Residue substitutions in a minibinder for virulence-associated protein I

The target was virulence-associated protein I from Fructilactobacillus sanfranciscensis; the sequence shown may be a single domain of it.

Target sequence: MNEKYLKVPTVGEIIREEFLKPLNLSGYELAKRMQVSYSRISDILNGKRQITIDTAIRFNIVFGTSIELWTSLQADIDARNAELIVKNEKYRNLKQITVG

Starting binder sequence: LLQMLLSGNPALIEEAVKIIIEEAGEMSFTAHDLYYVIAKEKARKFPELRPLIERGIAALEAQIKRHIEESAKEEEENNN

Modelled complex:
Amino acid sequence: MNEKYLKVPTVGEIIREEFLKPLNLSGYELAKRMQVSYSRISDILNGKRQITIDTAIRFNIVFGTSIELWTSLQADIDARNAELIVKNEKYRNLKQITVG
Amino acid sequence: LLQMLLSGNPALIEEAVKIIIEEAGEMSFTAHDLYYVIAKEKARKFPELRPLIERGIAALEAQIKRHIEESAKEEEENNN
């Protein structure tokens, strides 16, 4: 994906490299352990779906990660990507609201 | 290393952070970002370890910054 050449990992890459691979788990097996559809896991791994609170709770139970970890990780990655996205033309004419 | 950091045990967290400080340069691209976020959480939850954890955070930030700079150079070369 084009985003990867800027060396900001996706949440899906982190799940694959730091959780699935070391544990020798497939996405299919992860979905079974989490009791969710494979398409839900596949979408998360491929960046098509964000991690919801429900997903973070399930990760907490199966991986031992805090719920806050996943929301914080997603926010950190989104913020780093936003520095690149803000250059998109569709934001060009927005102006700061002044108060005071 | 990950399990030690996730354990909630201050002694294991301290040991894991010492390893991060020494070995951040040998950790994977994806591990840097993951451990950075975890370390920030642990610094907040374990204030007695905060000075040590902040050293680990700094080591991870240096690696993340290096990856970004390397990617920017590759992007410039490939686009020109």
């Amino acid at each position: 994906m084009n985003e990867k050449y800027l060396k900001v990992p996706t949440v899906g890459e982190i799940i694959r490299e730091e959780f699935l691979k070391p544990l020798n788990l497939s996405g299919y097996e992860l979905a079974k352990r989490m009791q969710v559809s494979y398409s839900r896991i596949s979408d998360i791994l491929n960046g098509k779906r964000q991690i919801t609170i429900d997903t973070a709770i399930r990760f907490n139970i199966v991986f031992g990660t805090s719920i806050e970890l996943w929301t914080s990780l997603q926010a950190d990655i989104d913020a780093r990507n936003a520095e690149l996205i803000v250059k998109n033309e569709k934001y060009r004419n927005l102006k700061q609201i002044t108060v005071g | 290393l990950l399990q030690m950091l996730l354990s909630g045990n201050p002694a294991l967290i301290e040991e894991a952070v010492k390893i991060i400080i020494e070995e951040a340069g040998e950790m994977s691209f994806t591990a840097h970002d993951l451990y950075y976020v975890i370390a920030k959480e642990k610094a907040r939850k374990f204030p007695e370890l905060r000075p040590l954890i902040e050293r680990g955070i700094a080591a991870l930030e240096a690696q993340i910054k290096r990856h970004i700079e390397e990617s920017a150079k590759e992007e410039e070369e490939n686009n020109n």

All structures and binding outcomes below were computed from models, and none has been tested by experiment.

1. Round 1 combined F29W, L34A and S71N in the starting design, the first reference. The target was predicted to associate far less readily with this variant than with the reference, which was retained. In the reference, F29 and L34 sat on binder helix 3: F29 lay against the target's K7, V8 and P9, and L34 against its I14, E18, F19 and L69. S71, on helix 4, rested on K7. The variant was not placed with confidence, so its new contacts could not be read. The shrinkage of a large nonpolar side chain at L34 may have contributed, but the three substitutions were not separated.

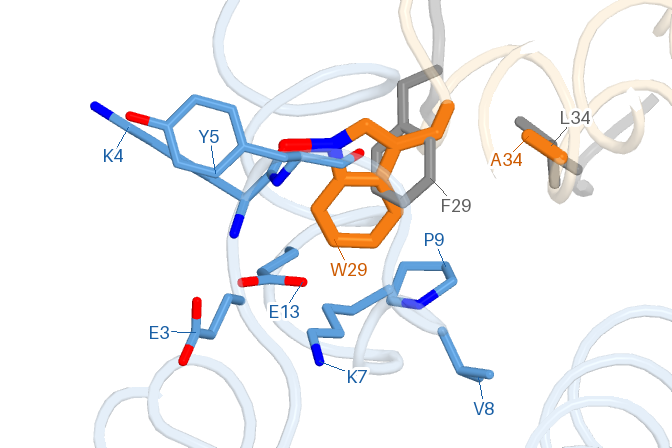
Close-up of F29W and L34A, with the old side chains in gray, the new ones in orange and target residues including K7, V8, P9 and E13 in blue. In every panel, a dashed line is a polar contact in that particular model; the discussion ignores those that don't recur across predictions.

2. Round 2 paired L34I with I38S, both on helix 3. L34I with I38S — predicted call: far worse. The reference was kept. L34 covered the target's I14, E18, F19 and L69, while I38 reached L69 alone. No reliable pose was obtained for the variant. Serine is small and polar, so I38S probably suited the nonpolar L69 poorly. Isoleucine is as nonpolar as leucine but differently branched, and its share of the predicted loss remained unknown.

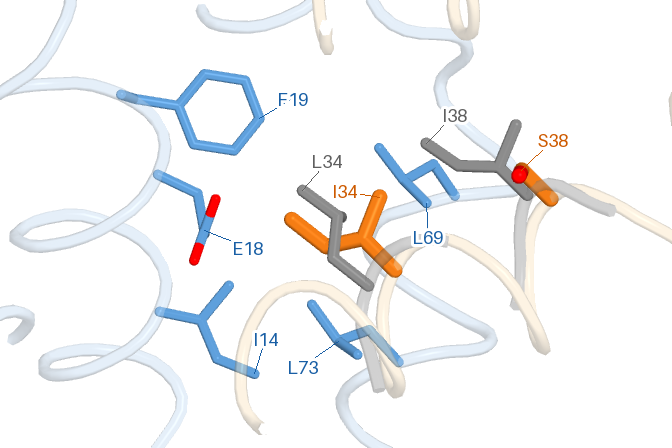
Close-up of L34I and I38S near target residues I14, E18, F19, L69 and L73.

3. Round 3 joined A31Y to L34A. Owing to this pair, the complex was predicted to weaken greatly, and neither substitution was carried forward. A31, on helix 3, contributed a hydrogen bond from its backbone to the target's E18, and neighboring L34 supplied nonpolar contact with I14, F19 and L69 as well as E18. The model gave no dependable position for either new side chain. Tyrosine is far bulkier than alanine, so crowding beside E18 was one plausible cause; the loss of leucine's bulk at position 34 was another.

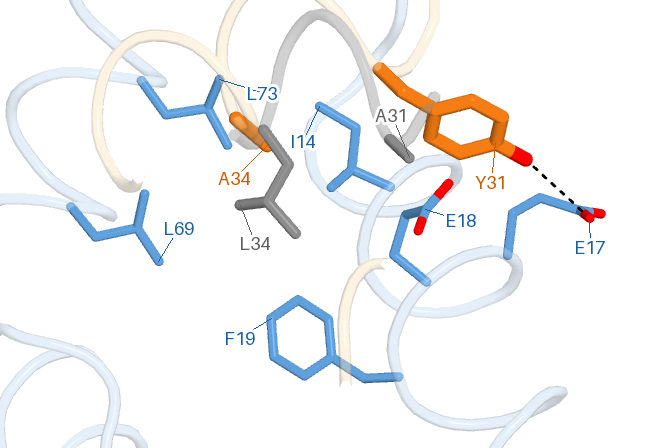
Close-up of L34A and A31Y near target residues I14, E17, E18, F19, L69 and L73.

4. Round 4 introduced L2F and I64T together. If the two were introduced, the model expected looser binding, and the reference stood. L2, on helix 1, lay against the target's F19; I64, on helix 4, only grazed R80. The placement of the variant was too uncertain for its contacts to be described. Phenylalanine kept position 2 nonpolar, so a loss of greasy character there cannot account for the result. Its larger ring may have fitted less well beside F19, although the more polar threonine at position 64 could also have mattered.

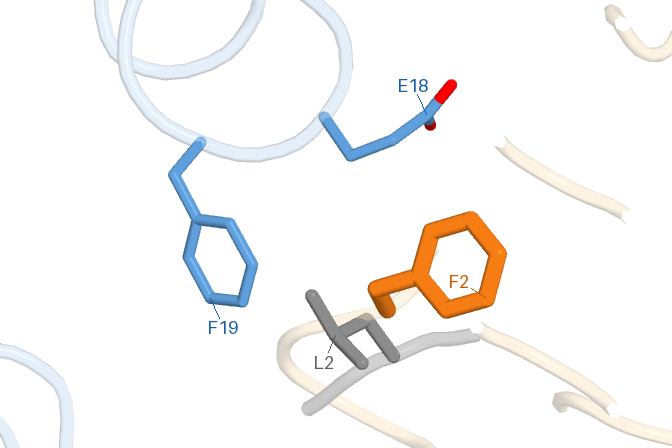
Close-up of L2F near target residues E18 and F19.

5. Round 5 brought in L2P and R44F. Binding strength for this variant seemed, by prediction, lower than for the reference, which remained in place. Here the contacts could be followed. L2 had rested on the target's F19, whereas P2 just brushed E18. On helix 3, R44 had formed a salt bridge with the target's E68, whereas F44 held no steady contact with the target. The combined loss of a nonpolar contact and a charge pair probably explained the outcome, without showing which loss weighed more.

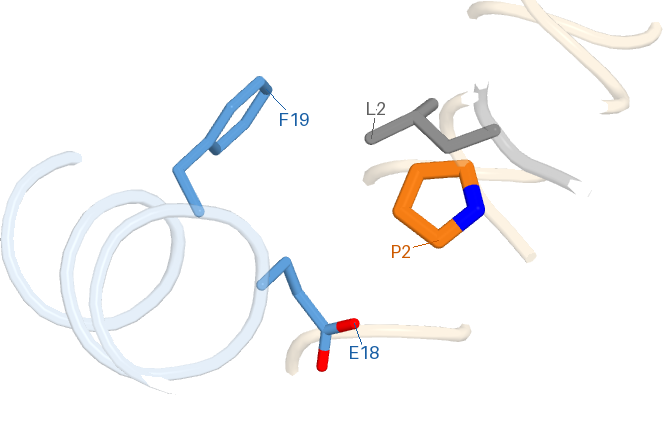
Close-up of L2P near target residues E18 and F19.

6. Round 6 combined L2S, E41D and R44E. Once this variant was adopted, the binder was predicted to bind the target far more loosely, so all three were dropped. L2 had covered the target's F19. On helix 3, E41 had hydrogen-bonded to S66 while lying close to the like-charged E68, and R44 had paired with E68. The modeled pose of the variant was not trustworthy. R44E replaced a positive charge with a negative one facing an acidic residue, so repulsion was a likely contributor, alongside possible effects of the other two changes.

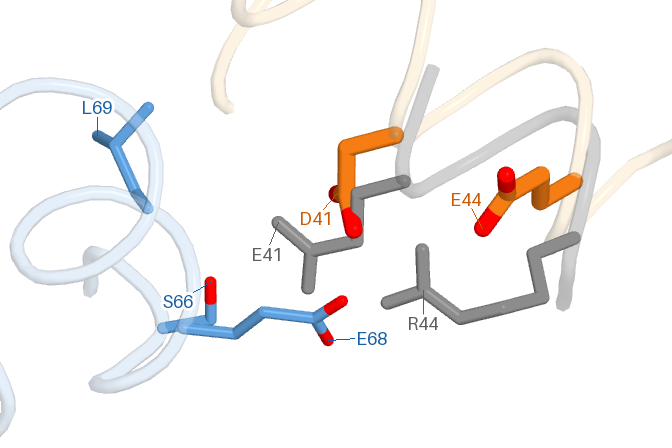
Close-up of E41D and R44E near target residues S66, E68 and L69.

7. Round 7 tested F29L, L34R and I64M as a set. The target was predicted to associate far less readily with this variant than with the reference, which did not change. F29 had been set against the target's K7, V8 and P9, L34 against I14, E18, F19 and L69, and I64 at the edge of R80. The new arrangement could not be assigned with confidence. Arginine at position 34 would place a charge among largely nonpolar neighbors, a probable penalty even with E18 nearby. The effects of F29L and I64M were not isolated.

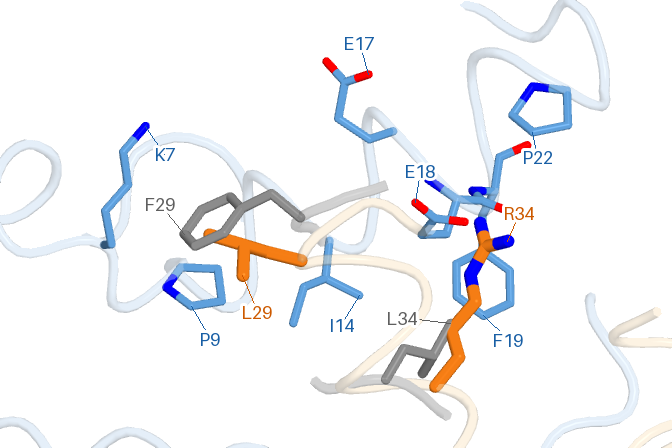
Close-up of L34R and F29L, with the variant laid onto the earlier design's pose, near target residues K7, P9, I14, E17, E18, F19 and P22.

8. Round 8 coupled L2F with K45R. L2F with K45R — predicted call: far worse. Neither entered the reference. L2 supplied nonpolar contact with the target's F19 from helix 1, and K45, on helix 3, came only marginally near E68. No firm contacts could be assigned to the variant. Because K45R preserved the positive charge, a change of charge could not explain the drop. A poorer fit of the larger ring at position 2 remained possible, but the contacts did not settle the matter.

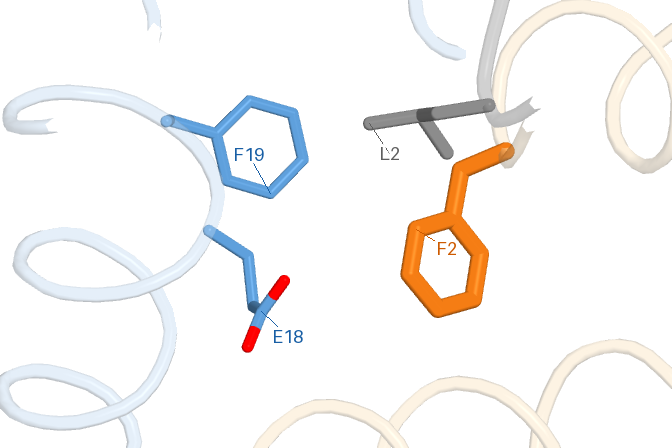
Close-up of L2F near target residues E18 and F19.

9. Round 9 placed L2F, F29N and E41V in one variant. Owing to these substitutions, the complex was predicted to weaken greatly, and the reference was left as it was. L2 had met the target's F19, F29 had met K7, V8 and P9, and E41 had hydrogen-bonded to S66. The variant's pose was again unclear. F29N exchanged an aromatic ring for a small polar group, and E41V removed a side chain able to hydrogen-bond. Either could plausibly have cost affinity in the model, but the three effects could not be divided.

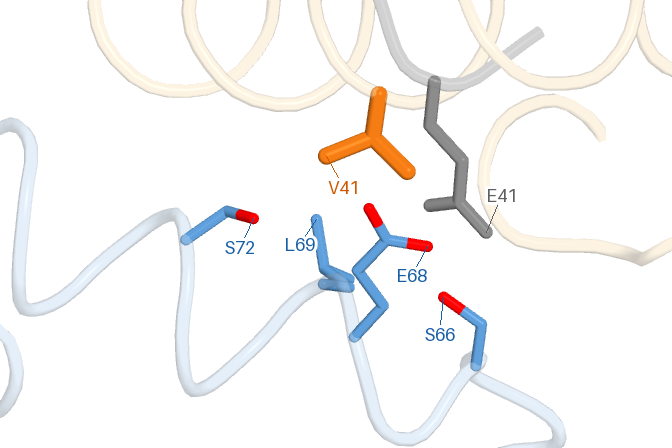
Close-up of E41V near target residues S66, E68, L69 and S72.

10. Round 10 combined F29Y with S71R. If the pair was introduced, the model expected steady binding, about level with the reference, and the substitutions were not carried forward. F29 had touched the target's K7, V8 and P9; Y29 stayed against P9 and gained a hydrogen bond to E13. On helix 4, S71 had rested on K7, while R71 made only glancing contact with E3, L6 and K7. The retained aromatic ring and the added hydrogen bond may have offset the packing given up.

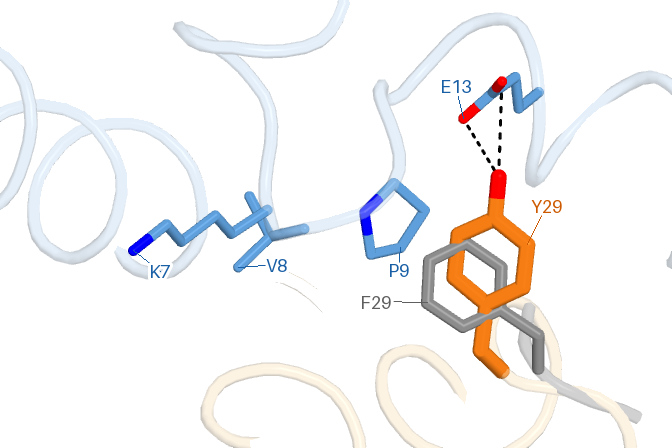
Close-up of F29Y near target residues K7, V8, P9 and E13.

11. Round 11 united L2M, E41T and E75F. Binding strength for this variant seemed, by prediction, far lower than for the reference, which was kept. L2 had lain on the target's F19, E41 had hydrogen-bonded to S66, and E75, in a loop, had skimmed Y5 and L6. The model did not settle on a reliable pose. E41T removed a negative charge and shortened the side chain, which may have disturbed the contact with S66. Methionine kept position 2 nonpolar, and the part played by E75F was unknown.

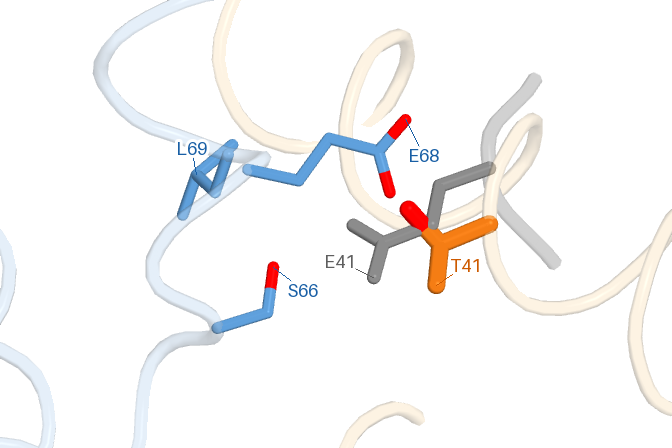
Close-up of E41T, with the variant laid onto the earlier design's pose, near target residues S66, E68 and L69.

12. Round 12 introduced S28K, D33L and E75D. Once this variant was adopted, the binder was predicted to bind the target far more tightly, and all three substitutions passed into the new reference. In the loop before helix 3, S28 had hydrogen-bonded to the target's E18; K28 formed salt bridges with E17 and E18 and a hydrogen bond to the backbone of E17. On helix 3, D33 had paired with R80 but lay near the like-charged D76, whereas L33 packed against V8, P9 and I14. D75 gained a salt bridge with K7. Elsewhere, the binder's E61 now paired with R80, while R44 lost its pairing with E68. Better charge matching was the likeliest reason, though no single substitution was isolated.

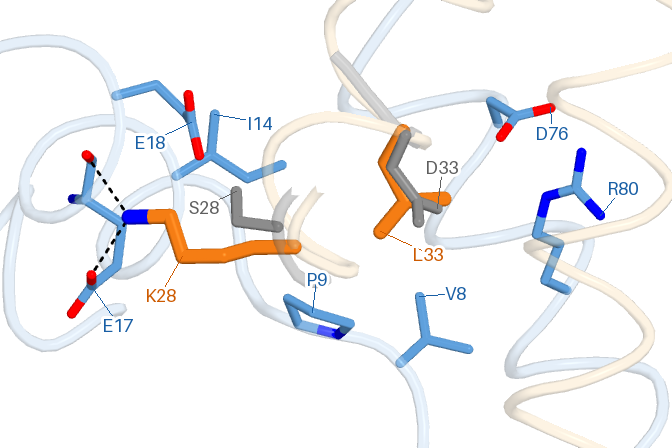
Close-up of D33L and S28K near target residues V8, P9, I14, E17, E18, D76 and R80.

13. Round 13 made E61D and S71G, both on helix 4. The target was predicted to associate about as readily with this variant as with the reference, which stayed unchanged. E61 had formed a salt bridge with the target's R80, and D61 preserved it. S71 had rested on K7, which G71 scarcely reached. The binder's I68 also came to lie against R80. The negative charge kept at position 61 probably helped to hold the prediction level.

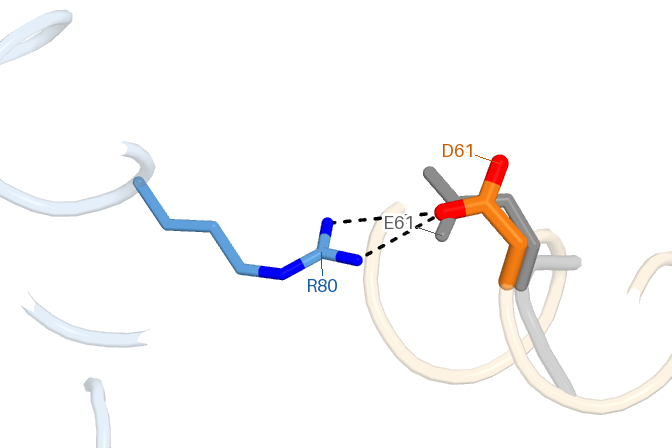
Close-up of E61D near target residue R80.

14. Round 14 combined K28I, E41F and I64V. K28I, E41F and I64V — predicted call: far worse. None was retained. K28 had paired with the target's E17 and E18, but I28 merely packed against E17. E41 had hydrogen-bonded to S66, while F41 lay against E68, L69 and S72. V64 kept the contact with R80 that I64 had made. The loss of a positive charge facing two acidic residues was a probable factor. F41 gained contacts without rescuing the variant, and its separate effect was not resolved.

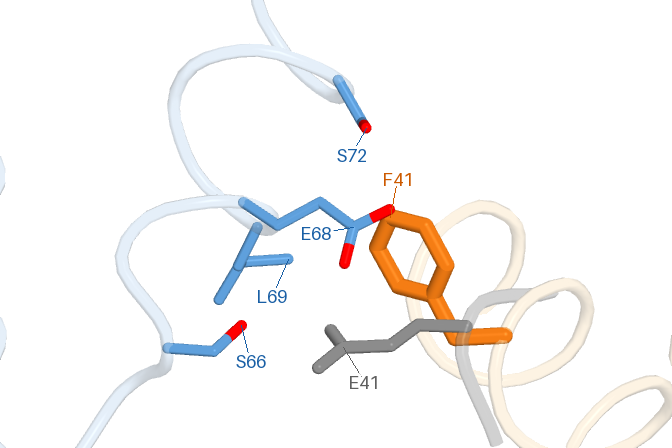
Close-up of E41F near target residues S66, E68, L69 and S72.

15. Round 15 exchanged two adjacent nonpolar residues on helix 3, V37L and I38V. Owing to this pair, the complex was predicted to weaken, and the reference persisted. V37 had covered the target's L69, S72, L73 and D76; L37 held only L73. V38 kept the contact with L69 that I38 had made. Contacts also disappeared elsewhere, including the salt bridge between the binder's E61 and the target's R80. The narrower coverage at position 37 probably contributed, even though leucine is the larger residue.

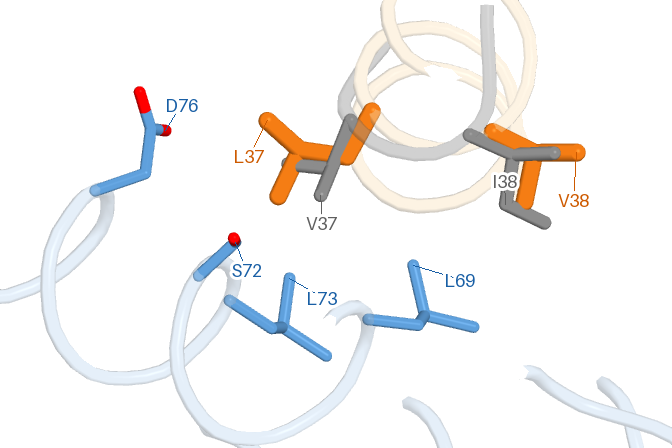
Close-up of V37L and I38V near target residues L69, S72, L73 and D76.

16. Round 16 introduced H32L on helix 3 and H67R on helix 4. If the two were introduced, the model expected tighter binding, and both were carried into the new reference. Neither histidine had held steady contact with the target, and neither did L32 or R67. Small shifts appeared elsewhere: the binder's T30 reached E13 and I68 reached R80, while V37 lost D76. These contacts did not clearly explain the predicted gain.

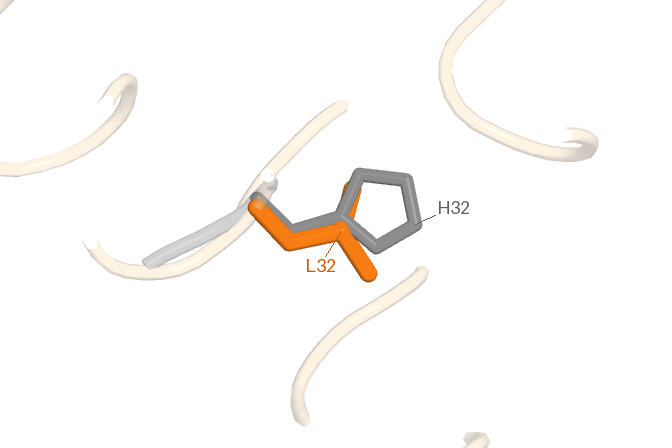
Close-up of H32L, with no target residue close enough to be drawn.

17. Round 17 paired E22A, on helix 2, with A62P, on helix 4. Binding strength for this variant seemed, by prediction, about level with the reference, which was not replaced. Neither position had steady contact with the target before or after the change, and the only listed difference was renewed contact between the binder's V37 and the target's D76. With both sites away from the interface, there was probably little direct contact to lose.

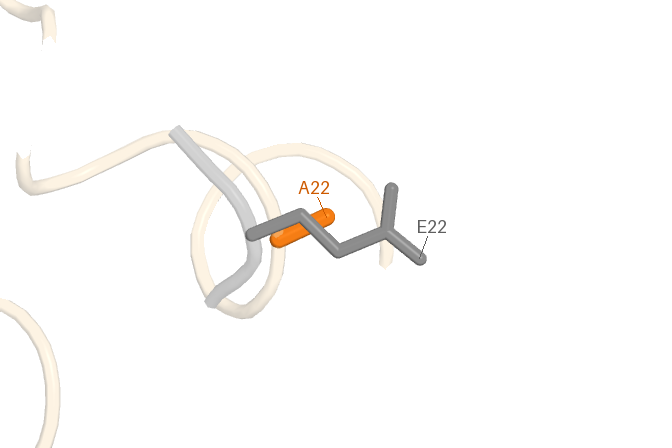
Close-up of E22A, with no target residue close enough to be drawn.

18. Round 18 combined T30V with A72E. Once this variant was adopted, the binder was predicted to bind the target more loosely, and neither substitution was kept. On helix 3, T30 had packed among the target's P9, E13, I14, E17 and E18 and hydrogen-bonded to E18. V30 kept the packing but not the hydrogen bond, which its nonpolar side chain cannot form. On helix 4, E72 gained contact with L84 and a salt bridge with K87. Backbone hydrogen bonding from A31 to E18 was also lost. The missing polar contacts at E18 probably outweighed the gains at E72.

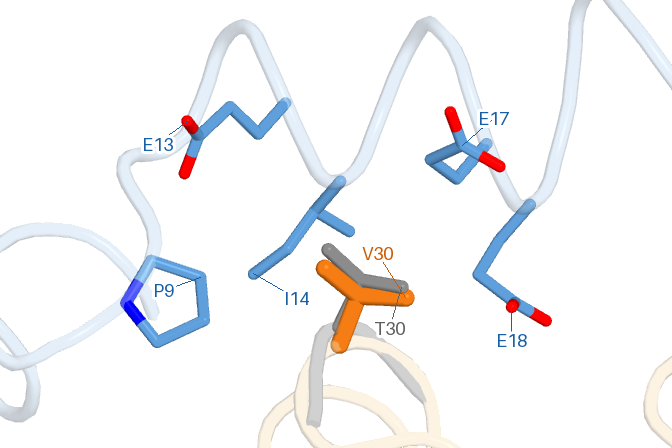
Close-up of T30V near target residues P9, E13, I14, E17 and E18.

19. Round 19 assembled K28V, F29Y and V37S. The target was predicted to associate far less readily with this variant than with the reference, which was retained. K28 had paired with the target's E17 and E18, whereas V28 only grazed E18. V37 had covered L69, S72 and L73, whereas S37 reached L73 alone. Y29 preserved the contacts with V8 and P9. The lost charge pairing and reduced nonpolar coverage were likely causes, though they were not tested apart.

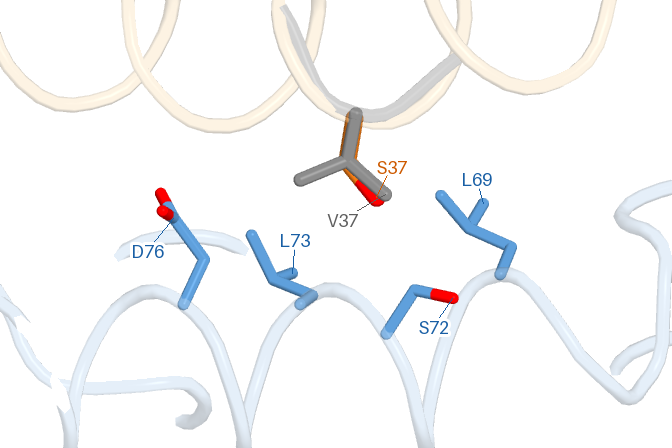
Close-up of V37S near target residues L69, S72, L73 and D76.

The best design overall was the one from round 16, predicted to bind far more tightly than the starting design. It carried S28K, H32L, D33L, H67R and E75D.

Final binder sequence: LLQMLLSGNPALIEEAVKIIIEEAGEMKFTALLLYYVIAKEKARKFPELRPLIERGIAALEAQIKRRIEESAKEDEENNN

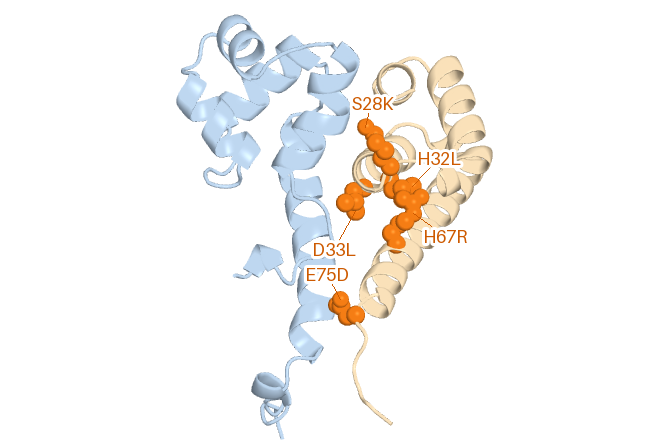
The whole final complex, with the target in pale blue, the binder in pale orange and the side chains that differ from the start as orange spheres.

Taken together, the predictions favored a binder whose helix 3 set nonpolar side chains against the target's I14, F19, L69 and L73. L34, V37 and I38 carried this contact, helped by L2 on helix 1. Every replacement tried at these four positions belonged to a variant predicted to bind less well, including conservative ones, so shape may matter as well as polarity. None was tested alone. At position 29, an aromatic ring against V8 and P9 appeared suitable: tyrosine was tolerated in one pair, while its other appearance came with two disruptive changes.

Around the acidic E17 and E18, the predictions favored a positive side chain at position 28, a hydrogen-bonding one at position 30 and a small residue at position 31. Near D76 and R80, they favored leucine at position 33 and a negative charge at position 61, where either acid kept the pairing with R80. At the other end of helix 3, R44 suited E68 and E41 suited S66; all replacements there fell in losing combinations.

The features to avoid were negative charge facing E68 or D76, nonpolar replacements for K28, and polar or charged groups in the contact with F19 and L69. Position 71 seemed more permissive, since arginine and glycine each appeared in variants predicted to hold level. The benefit assigned to H32L and H67R remained unexplained by contacts, and because most substitutions were tested in combination, these preferences are provisional.